User: How does this antibody Fv sit on its target, a nonstructural protein from unclassified Microviridae, or possibly one domain of it?

Target: MKHVVCAVRDSAMGAYMRPFFVPSTGMAVRSFSDEVNRKGEDNAIASHPEDYEIWHVADFDDVSGAFVSPDVGCVRLARAKDLVKEAL

Starting design: VH: QVQLQESGPGLVKPSETLSLTCTVSGGSVNSYFWNWIRQPPGKGLEWIGYVLVGFLRLYNPSLKSRVSVSVDTSKNQFSLNLGSVTAADTAVYYCAREDDDYDEDDDSSTRTYFDYWGQGTLVTVSS VL: QSALTQPASVSGSPGQSITISCTGTSSDIVNLDGLSWYQQHPGKAPKLMIYDASKRPSGVSNRFSGSKSGNTASLTISGLQAEDEADYYCSSYVDTSKYVFGGGTKLTVL

Folding the sequences together gives this model.
């Protein structure tokens, strides 16, 4: 079974944060959107959404133990600034 | 295959902290979203919160001041702490795994569901 | 109060078909494309019956079907059997970063 490996990228620093496993790239975008829109906390991503992105960096095959890069290298899934929701 | 089992005290005094642990077998806690869901006797289901190991924890806004979820990866467990409990917190508490049916060609929305549930444990808040 | 509204109860006779509705209270918040249905027998954990509004997980009878139209999702049980008597819940992840369950529907098989 393949597991998706994602990381948040700080584009101002040009670096990826610690990667994490997630069931799919869709779930990675959802969890990133949840963090972008989390209220009432010190939250660098929510405070500076122009600086953060969510990336698909690898797949992990739990049968072979291999990490495999996406065909074209790391893929940007979303920018935090595009996920900010307006108040209802 | 994947199995979840809740454990912890069945009786908690008012104003104290409710603490439960979910043990995961047949899979790794490092993958998937791991949730706590509760059900007061004779009432419906209420989502408490989730953890995605290595990234974030998200809680129901109605509870977020009192709730925390922690993970012990060495024991393949995740845990619920709910502080300052009252009689209204009496419920059956479930842990659940959340997965999705993501299609790369259909990026329209996150479509998720709870596919594995623990059997539930009743926690009573009473003097 | 819940963003998903279900009837409190429905009933049917063995062999008949019944439908349980789940209606979003605001289309701006609830997306029914990812709606799931759970069956819960007394004293048991919920069991996933339908996901993505209309898909069945492996091991769930084809007597259970899901559909949606407008702001309402429906769970249909055909060929009703005594063991179908249970509580049924709809659920969806909402853009306000939380999961919502409907209030539940008690199905009685007469």
């Amino acid at each position: 079974m393949k597991h998706v490996v994602c990381a948040v990228r700080d584009s101002a620093m040009g670096a990826y944060m610690r990667p994490f496993f997630v069931p799919s790239t869709g779930m990675a975008v959802r969890s990133f959107s949840d963090e972008v829109n989390r209220k009432g906390e010190d939250n660098a991503i929510a405070s500076h959404p122009e600086d953060y992105e969510i990336w698909h960096v690898a797949d992990f095959d739990d049968v072979s133990g291999a990490f495999v890069s996406p065909d074209v290298g790391c893929v940007r899934l979303a920018r935090a600034k595009d996920l900010v929701k307006e108040a209802l | 295959q994947v199995q979840l089992q809740e454990s912890g005290p069945g009786l908690v005094k008012p104003s104290e902290t409710l603490s439960l642990t979910c043990t995961v077998s047949g899979g790794s806690v490092n993958s998937y979203f791991w949730n706590w869901i509760r059900q007061p006797p004779g009432k419906g289901l209420e989502w408490i919160g989730y953890v995605l190991v290595g990234f974030l924890r998200l809680y129901n806004p109605s509870l977020k001041s009192r709730v925390s979820v922690s993970v012990d990866t060495s024991k393949n467990q995740f845990s619920l702490n709910l502080g300052s409990v009252t009689a209204a917190d009496t419920a059956v508490y479930y842990c659940a795994r959340e997965d999705d049916d993501y299609d790369e060609d259909d990026d329209s929305s996150t479509r998720t569901y709870f596919d594995y549930w623990g059997q539930g444990t009743l926690v009573t808040v009473s003097s | 109060q819940s963003a998903l509204t279900q009837p409190a109860s429905v009933s049917g006779s063995p062999g008949q078909s019944i439908t349980i509705s789940c209606t979003g209270t605001s289309s701006d918040i609830v997306n029914l494309d990812g709606l799931s249905w759970y069956q819960q027998h007394p004293g048991k954990a919920p069991k996933l019956m339908i996901y993505d509004a209309s898909k069945r997980p492996s091991g769930v009878s084809n007597r259970f079907s899901g559909s949606k139209s407008g702001n309402t999702a429906s769970l249909t049980i055909s060929g009703l059997q005594a063991e179908d008597e249970a509580d049924y819940y709809c659920s969806s992840y909402v853009d306000t970063s939380k999961y919502v369950f409907g209030g539940g529907t008690k199905l009685t098989v007469l």

Reply: Every structure and change in binding here is a prediction, with no measurement behind it. Antibody residues carry HC (heavy chain) or LC (light chain), target residues have no prefix, and numbering is sequential along each chain.

HC F33 lies against P23, M27, R30 and S31, while HC L52 and HC F55 cover a hydrophobic patch around F20. HC E98 forms a salt bridge with R30, and HC Y50, LC Y93 and LC S97 hydrogen-bond to D34.

User: What happens with HC F33E plus HC Y102T?

Reply: HC F33 holds that central spot, and HC Y102 touches S24 and G26. The mutant ranks far lower and has no reliable pose. Losing aromatic packing may be responsible, but the two effects cannot be separated.

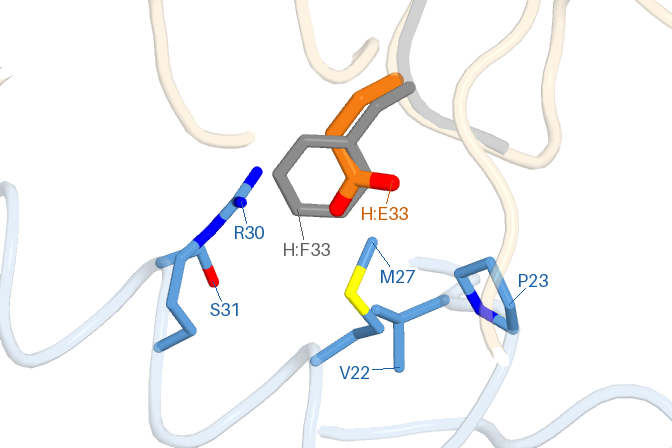
HC F33E overlaid on the earlier pose beside V22, P23, M27, R30 and S31, with the old side chain gray, the new orange and target residues blue. Dashes in these pictures mark polar contacts in a single prediction; the text goes by what most predictions agree on, which may be fewer bonds.

User: And HC L56S?

Reply: This CDR-H2 leucine rests on S31 and E35. Serine is predicted to improve binding and enters the parent sequence. It only grazes those residues, while HC S109 gains contact with G26 and HC T110 leaves R30. A small polar group probably suits the charged E35 better.

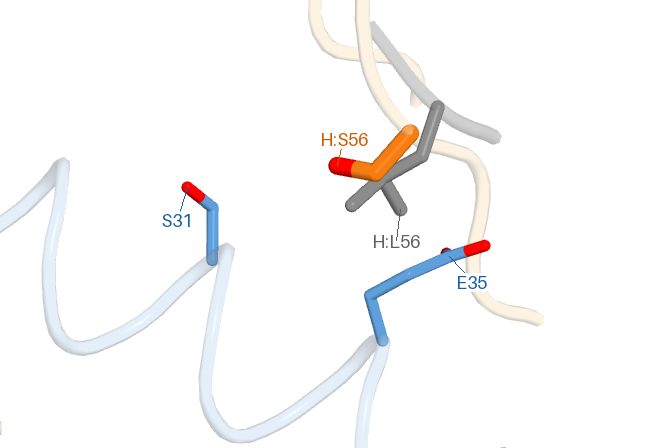
HC L56S beside S31 and E35.

User: What about HC T112W?

Reply: The threonine, in CDR-H3, contacts M27. Predicted affinity is lower. Tryptophan reaches both M27 and R30, but HC S109 loses G26, suggesting that the bulk displaces the loop.

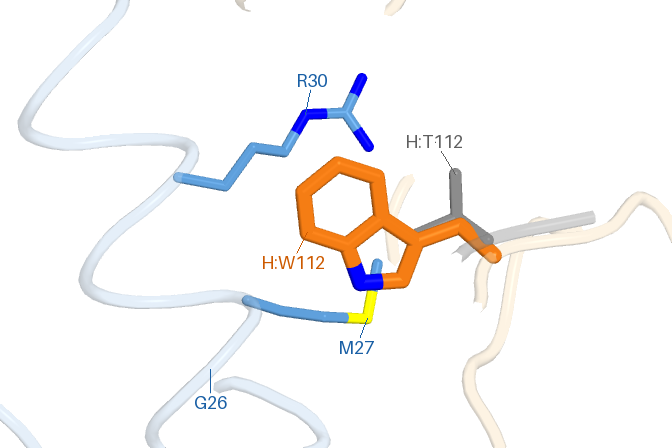
HC T112W with G26, M27 and R30.

User: HC G54L together with LC D95Q?

Reply: HC G54 skims F20, and LC D95 holds K85 through a salt bridge and a backbone hydrogen bond. This mutant is a poorer predicted binder. Leucine only brushes R18 and F20, glutamine keeps just the backbone bond, and HC F55 loses E35. Either substitution could carry the cost.

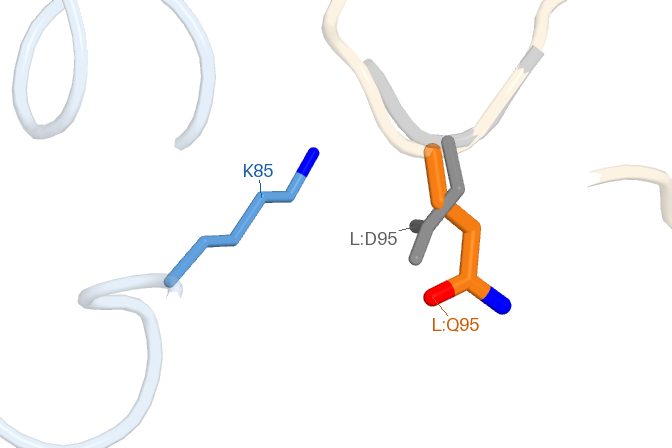
LC D95Q beside K85.

User: How does HC V53Y fare?

Reply: The valine has marginal contact with F20. The ranking is essentially unchanged, so valine stays. Tyrosine engages the target no further, which likely explains it.

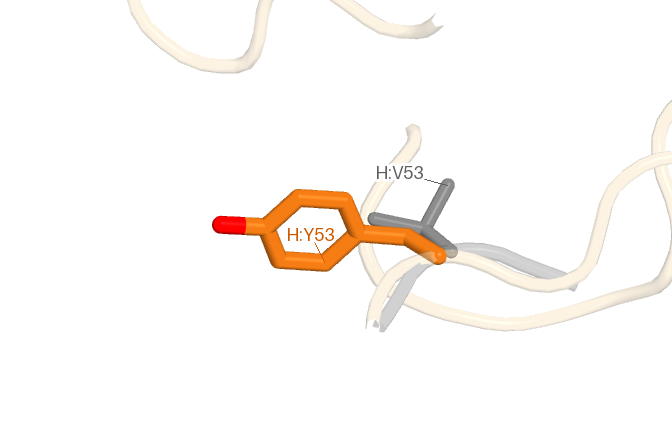
HC V53Y, with no target residue near enough to draw.

User: And HC E98Y?

Reply: The glutamate pairs with R30 and touches M27. Replacing it is predicted to destabilize the complex greatly. No dependable pose emerges, though losing the charge partner of R30 is a plausible cause.

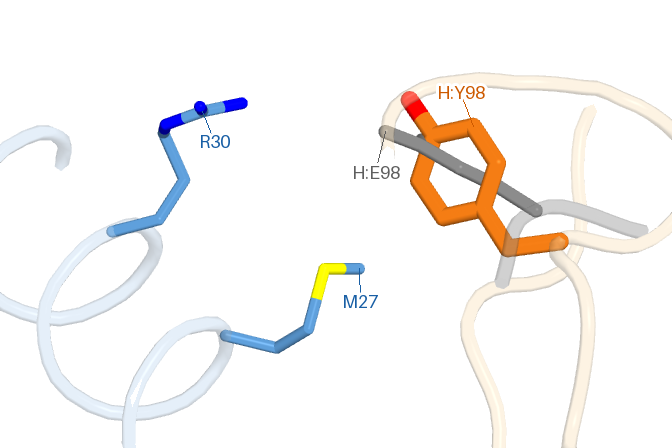
HC E98Y with M27 and R30.

User: What about HC S31V with HC L58I?

Reply: In the parent sequence, HC S31 lightly touches H3, F21, V22 and P23, and HC L58 meets D34. Predicted affinity is much higher, and both substitutions are kept. Valine settles against H3, F21 and P23, and isoleucine retains D34. HC Y50 gains a hydrogen bond to the target's S31, while HC E98 loses M27. Added nonpolar packing may help, but neither substitution is tested alone.

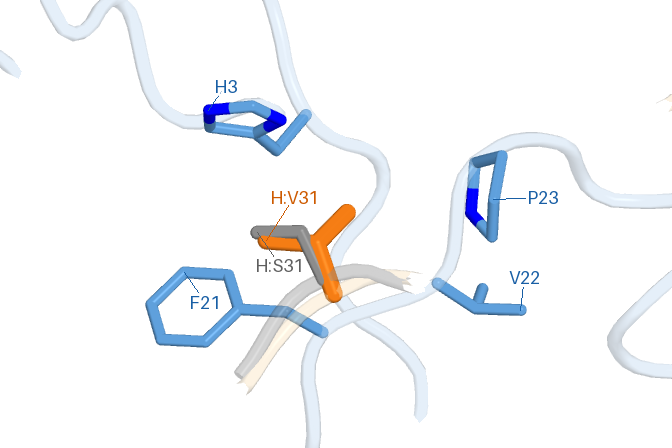
HC S31V among H3, F21, V22 and P23.

User: HC I58L plus HC D100F?

Reply: HC I58 contacts D34, while HC D100 hydrogen-bonds to S24 and lies against M27. The pair ranks far lower. Leucine still meets D34, and phenylalanine touches G26 and M27 without bonding to S24. Hydrogen bonds from HC Y50 to S31 and HC Y102 to T25 also vanish. These polar losses may matter, though the blame cannot be divided.

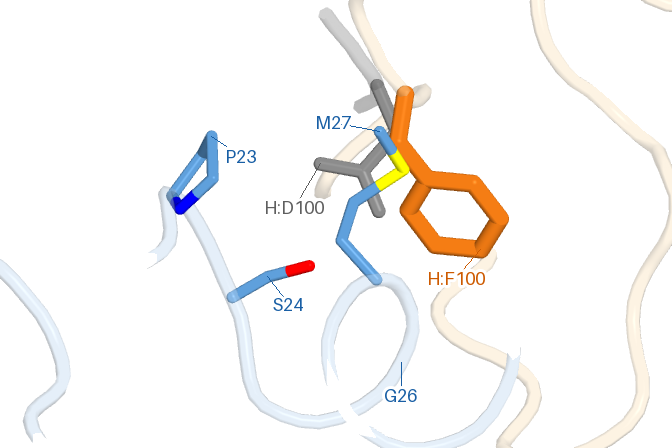
HC D100F with P23, S24, G26 and M27.

User: And HC Y32N with LC D95E?

Reply: HC Y32 sits on P23, and LC D95 pairs with K85. Together the substitutions are predicted to impair binding. Both contacts survive, so they offer no clear explanation.

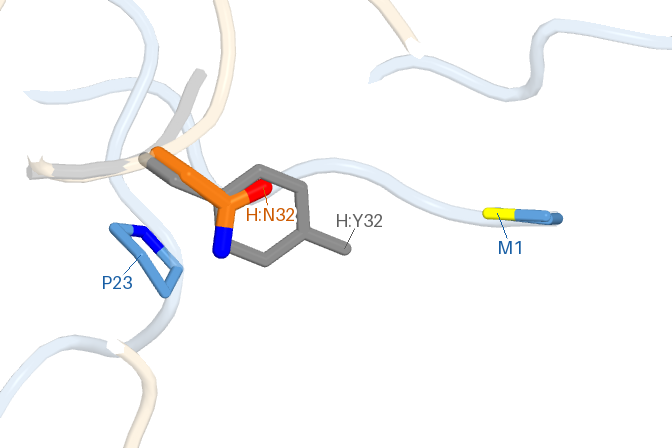
HC Y32N near M1 and P23.

User: What does HC D99V do?

Reply: This aspartate only grazes P23 and M27. Predicted affinity is about the same, and the parent sequence stands. Valine just brushes M27, so the charge here seems dispensable.

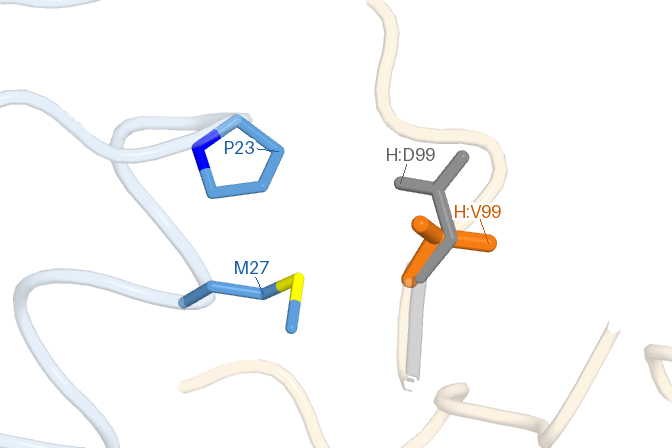
HC D99V near P23 and M27.

User: HC S109T?

Reply: The serine lies against G26 and R30. The mutant ranks about level and is not kept. Threonine contacts V29 and R30, apparently an even trade.

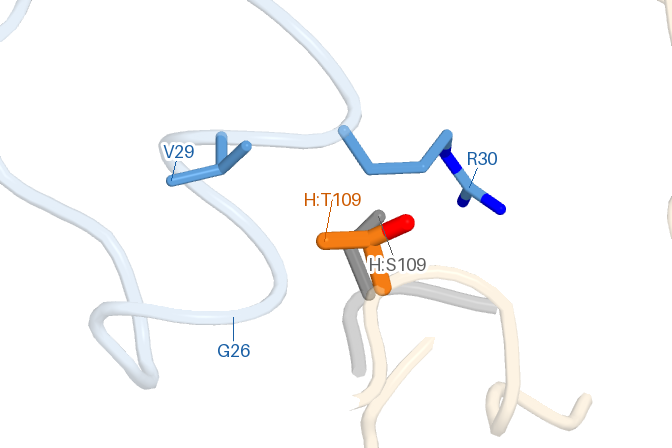
HC S109T with G26, V29 and R30.

User: How about HC L52Y?

Reply: The leucine nestles against F20 and V22. This mutant is a far poorer predicted binder, with no trustworthy pose. The site may be too tight for a larger ring with a polar tip.

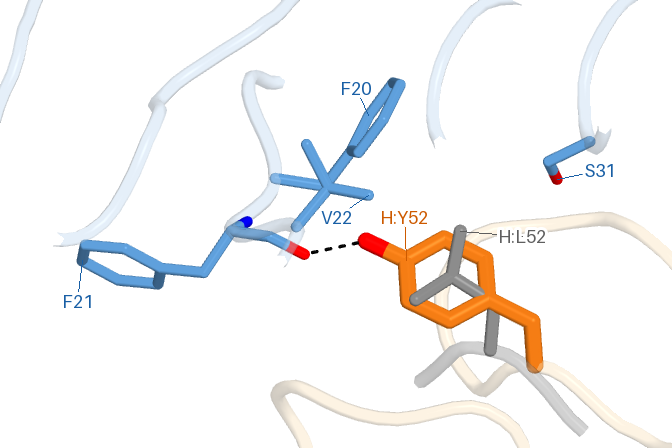
HC L52Y with F20, F21, V22 and S31.

User: And LC Y93W?

Reply: The tyrosine leans on R30 and hydrogen-bonds to D34. Predicted binding hardly changes, so tyrosine remains. Tryptophan lies against both residues, perhaps offsetting the lost bond.

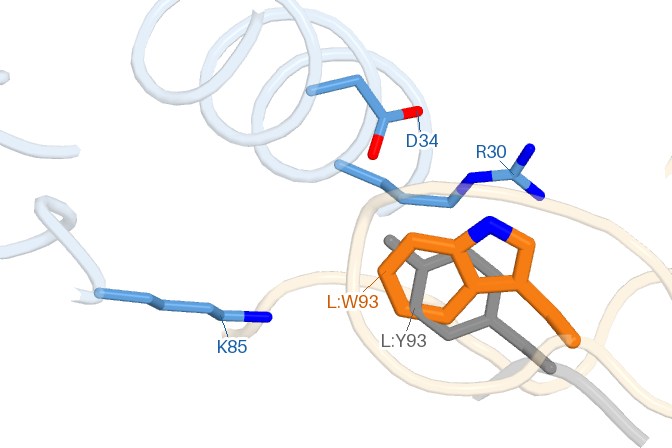
LC Y93W with R30, D34 and K85.

User: HC I58E combined with HC S108N?

Reply: HC I58 touches D34, and HC S108 skims G26. The combination is predicted to destabilize the complex strongly. Glutamate still meets D34 but sits close to E35, and asparagine finds no steady contact. HC F33 shifts from R30 to P23, and HC Y50 loses its bond to S31. Charge repulsion is a likely contributor, though it is not isolated.

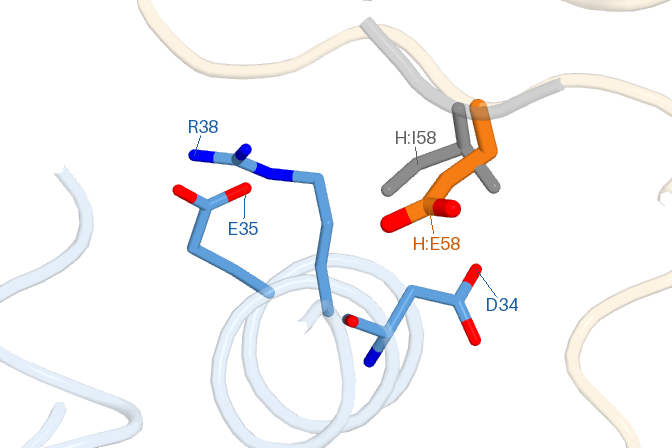
HC I58E beside D34, E35 and R38.

User: What about HC G54M?

Reply: The glycine scarcely reaches F20. The mutant ranks lower, although methionine gains contact with R18. The mutant with leucine here also fell, so the loop may need glycine's small size or backbone freedom.

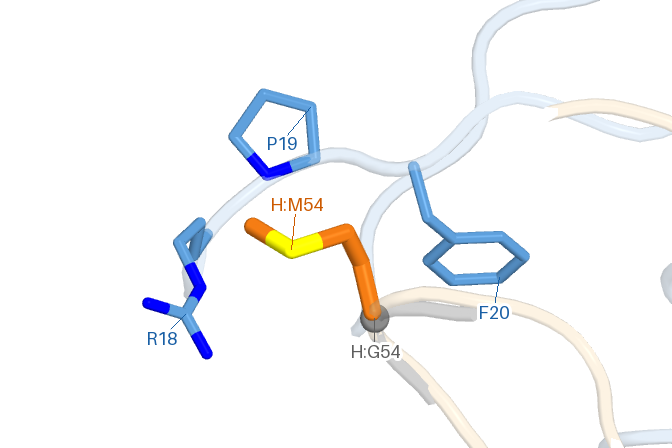
HC G54M near R18, P19 and F20.

User: HC D100W?

Reply: The aspartate bonds to S24 and touches M27. Predicted affinity is much lower. Tryptophan rests on P23 and S24 without that bond, HC F33 loses R30, and HC Y50 loses its bond to S31. As with phenylalanine, a bulky ring seems to unsettle the surrounding contacts.

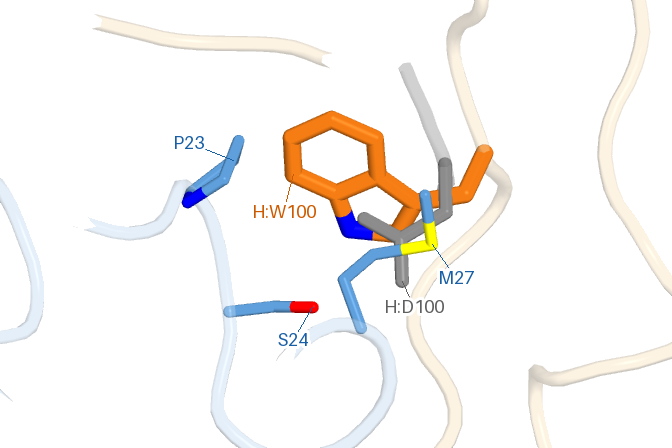
HC D100W with P23, S24 and M27.

User: And LC Y99W?

Reply: This CDR-L3 tyrosine touches and hydrogen-bonds to R30. The mutant is a better predicted binder and becomes the parent sequence. Tryptophan only grazes R30, but LC Y93 gains packing against D34 and LC D95 a backbone hydrogen bond to K85. The benefit may come indirectly, through how the loop sits.

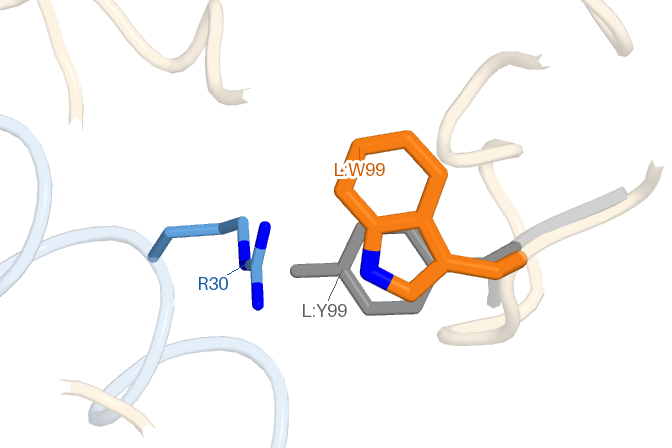
LC Y99W beside R30.

User: Which design ranks highest overall?

Reply: The one carrying HC S31V, HC L56S, HC L58I and LC Y99W. It ranks far above the start, and its interface is confidently predicted.

Final design: VH: QVQLQESGPGLVKPSETLSLTCTVSGGSVNVYFWNWIRQPPGKGLEWIGYVLVGFSRIYNPSLKSRVSVSVDTSKNQFSLNLGSVTAADTAVYYCAREDDDYDEDDDSSTRTYFDYWGQGTLVTVSS VL: QSALTQPASVSGSPGQSITISCTGTSSDIVNLDGLSWYQQHPGKAPKLMIYDASKRPSGVSNRFSGSKSGNTASLTISGLQAEDEADYYCSSYVDTSKWVFGGGTKLTVL

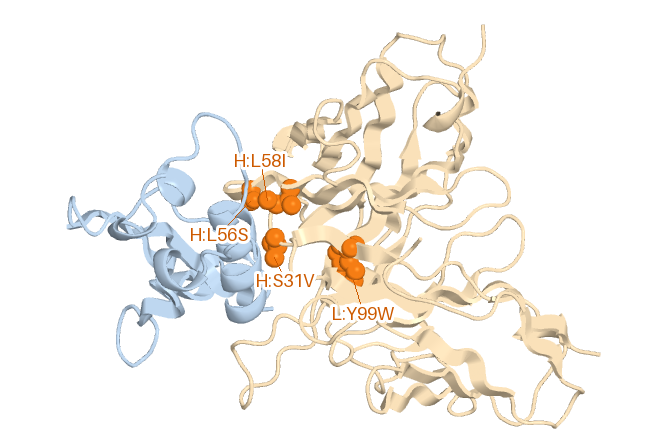
The final complex, with the target pale blue, the binder pale orange and side chains that differ from the start as orange spheres.

User: So what does this target want from a binder?

Reply: The predictions favor a hydrophobic core, with HC F33 on the helix at M27, R30 and S31, and HC L52 and HC F55 around F20. Polar anchors surround it: HC E98 pairs with R30, HC D100 bonds to S24, and HC Y50, LC Y93 and LC S97 bond to D34.

They also favor a small polar residue at HC 56, where serine bonds to E35 in the final model, and tryptophan at LC 99. Branched nonpolar residues at HC 31 and HC 58 are favored as a pair.

They disfavor large rings at HC 52, HC 98, HC 100 and HC 112, and a long side chain in place of HC G54. Acidic residues at HC 33 or HC 58 also look costly, though that evidence comes only from double mutants.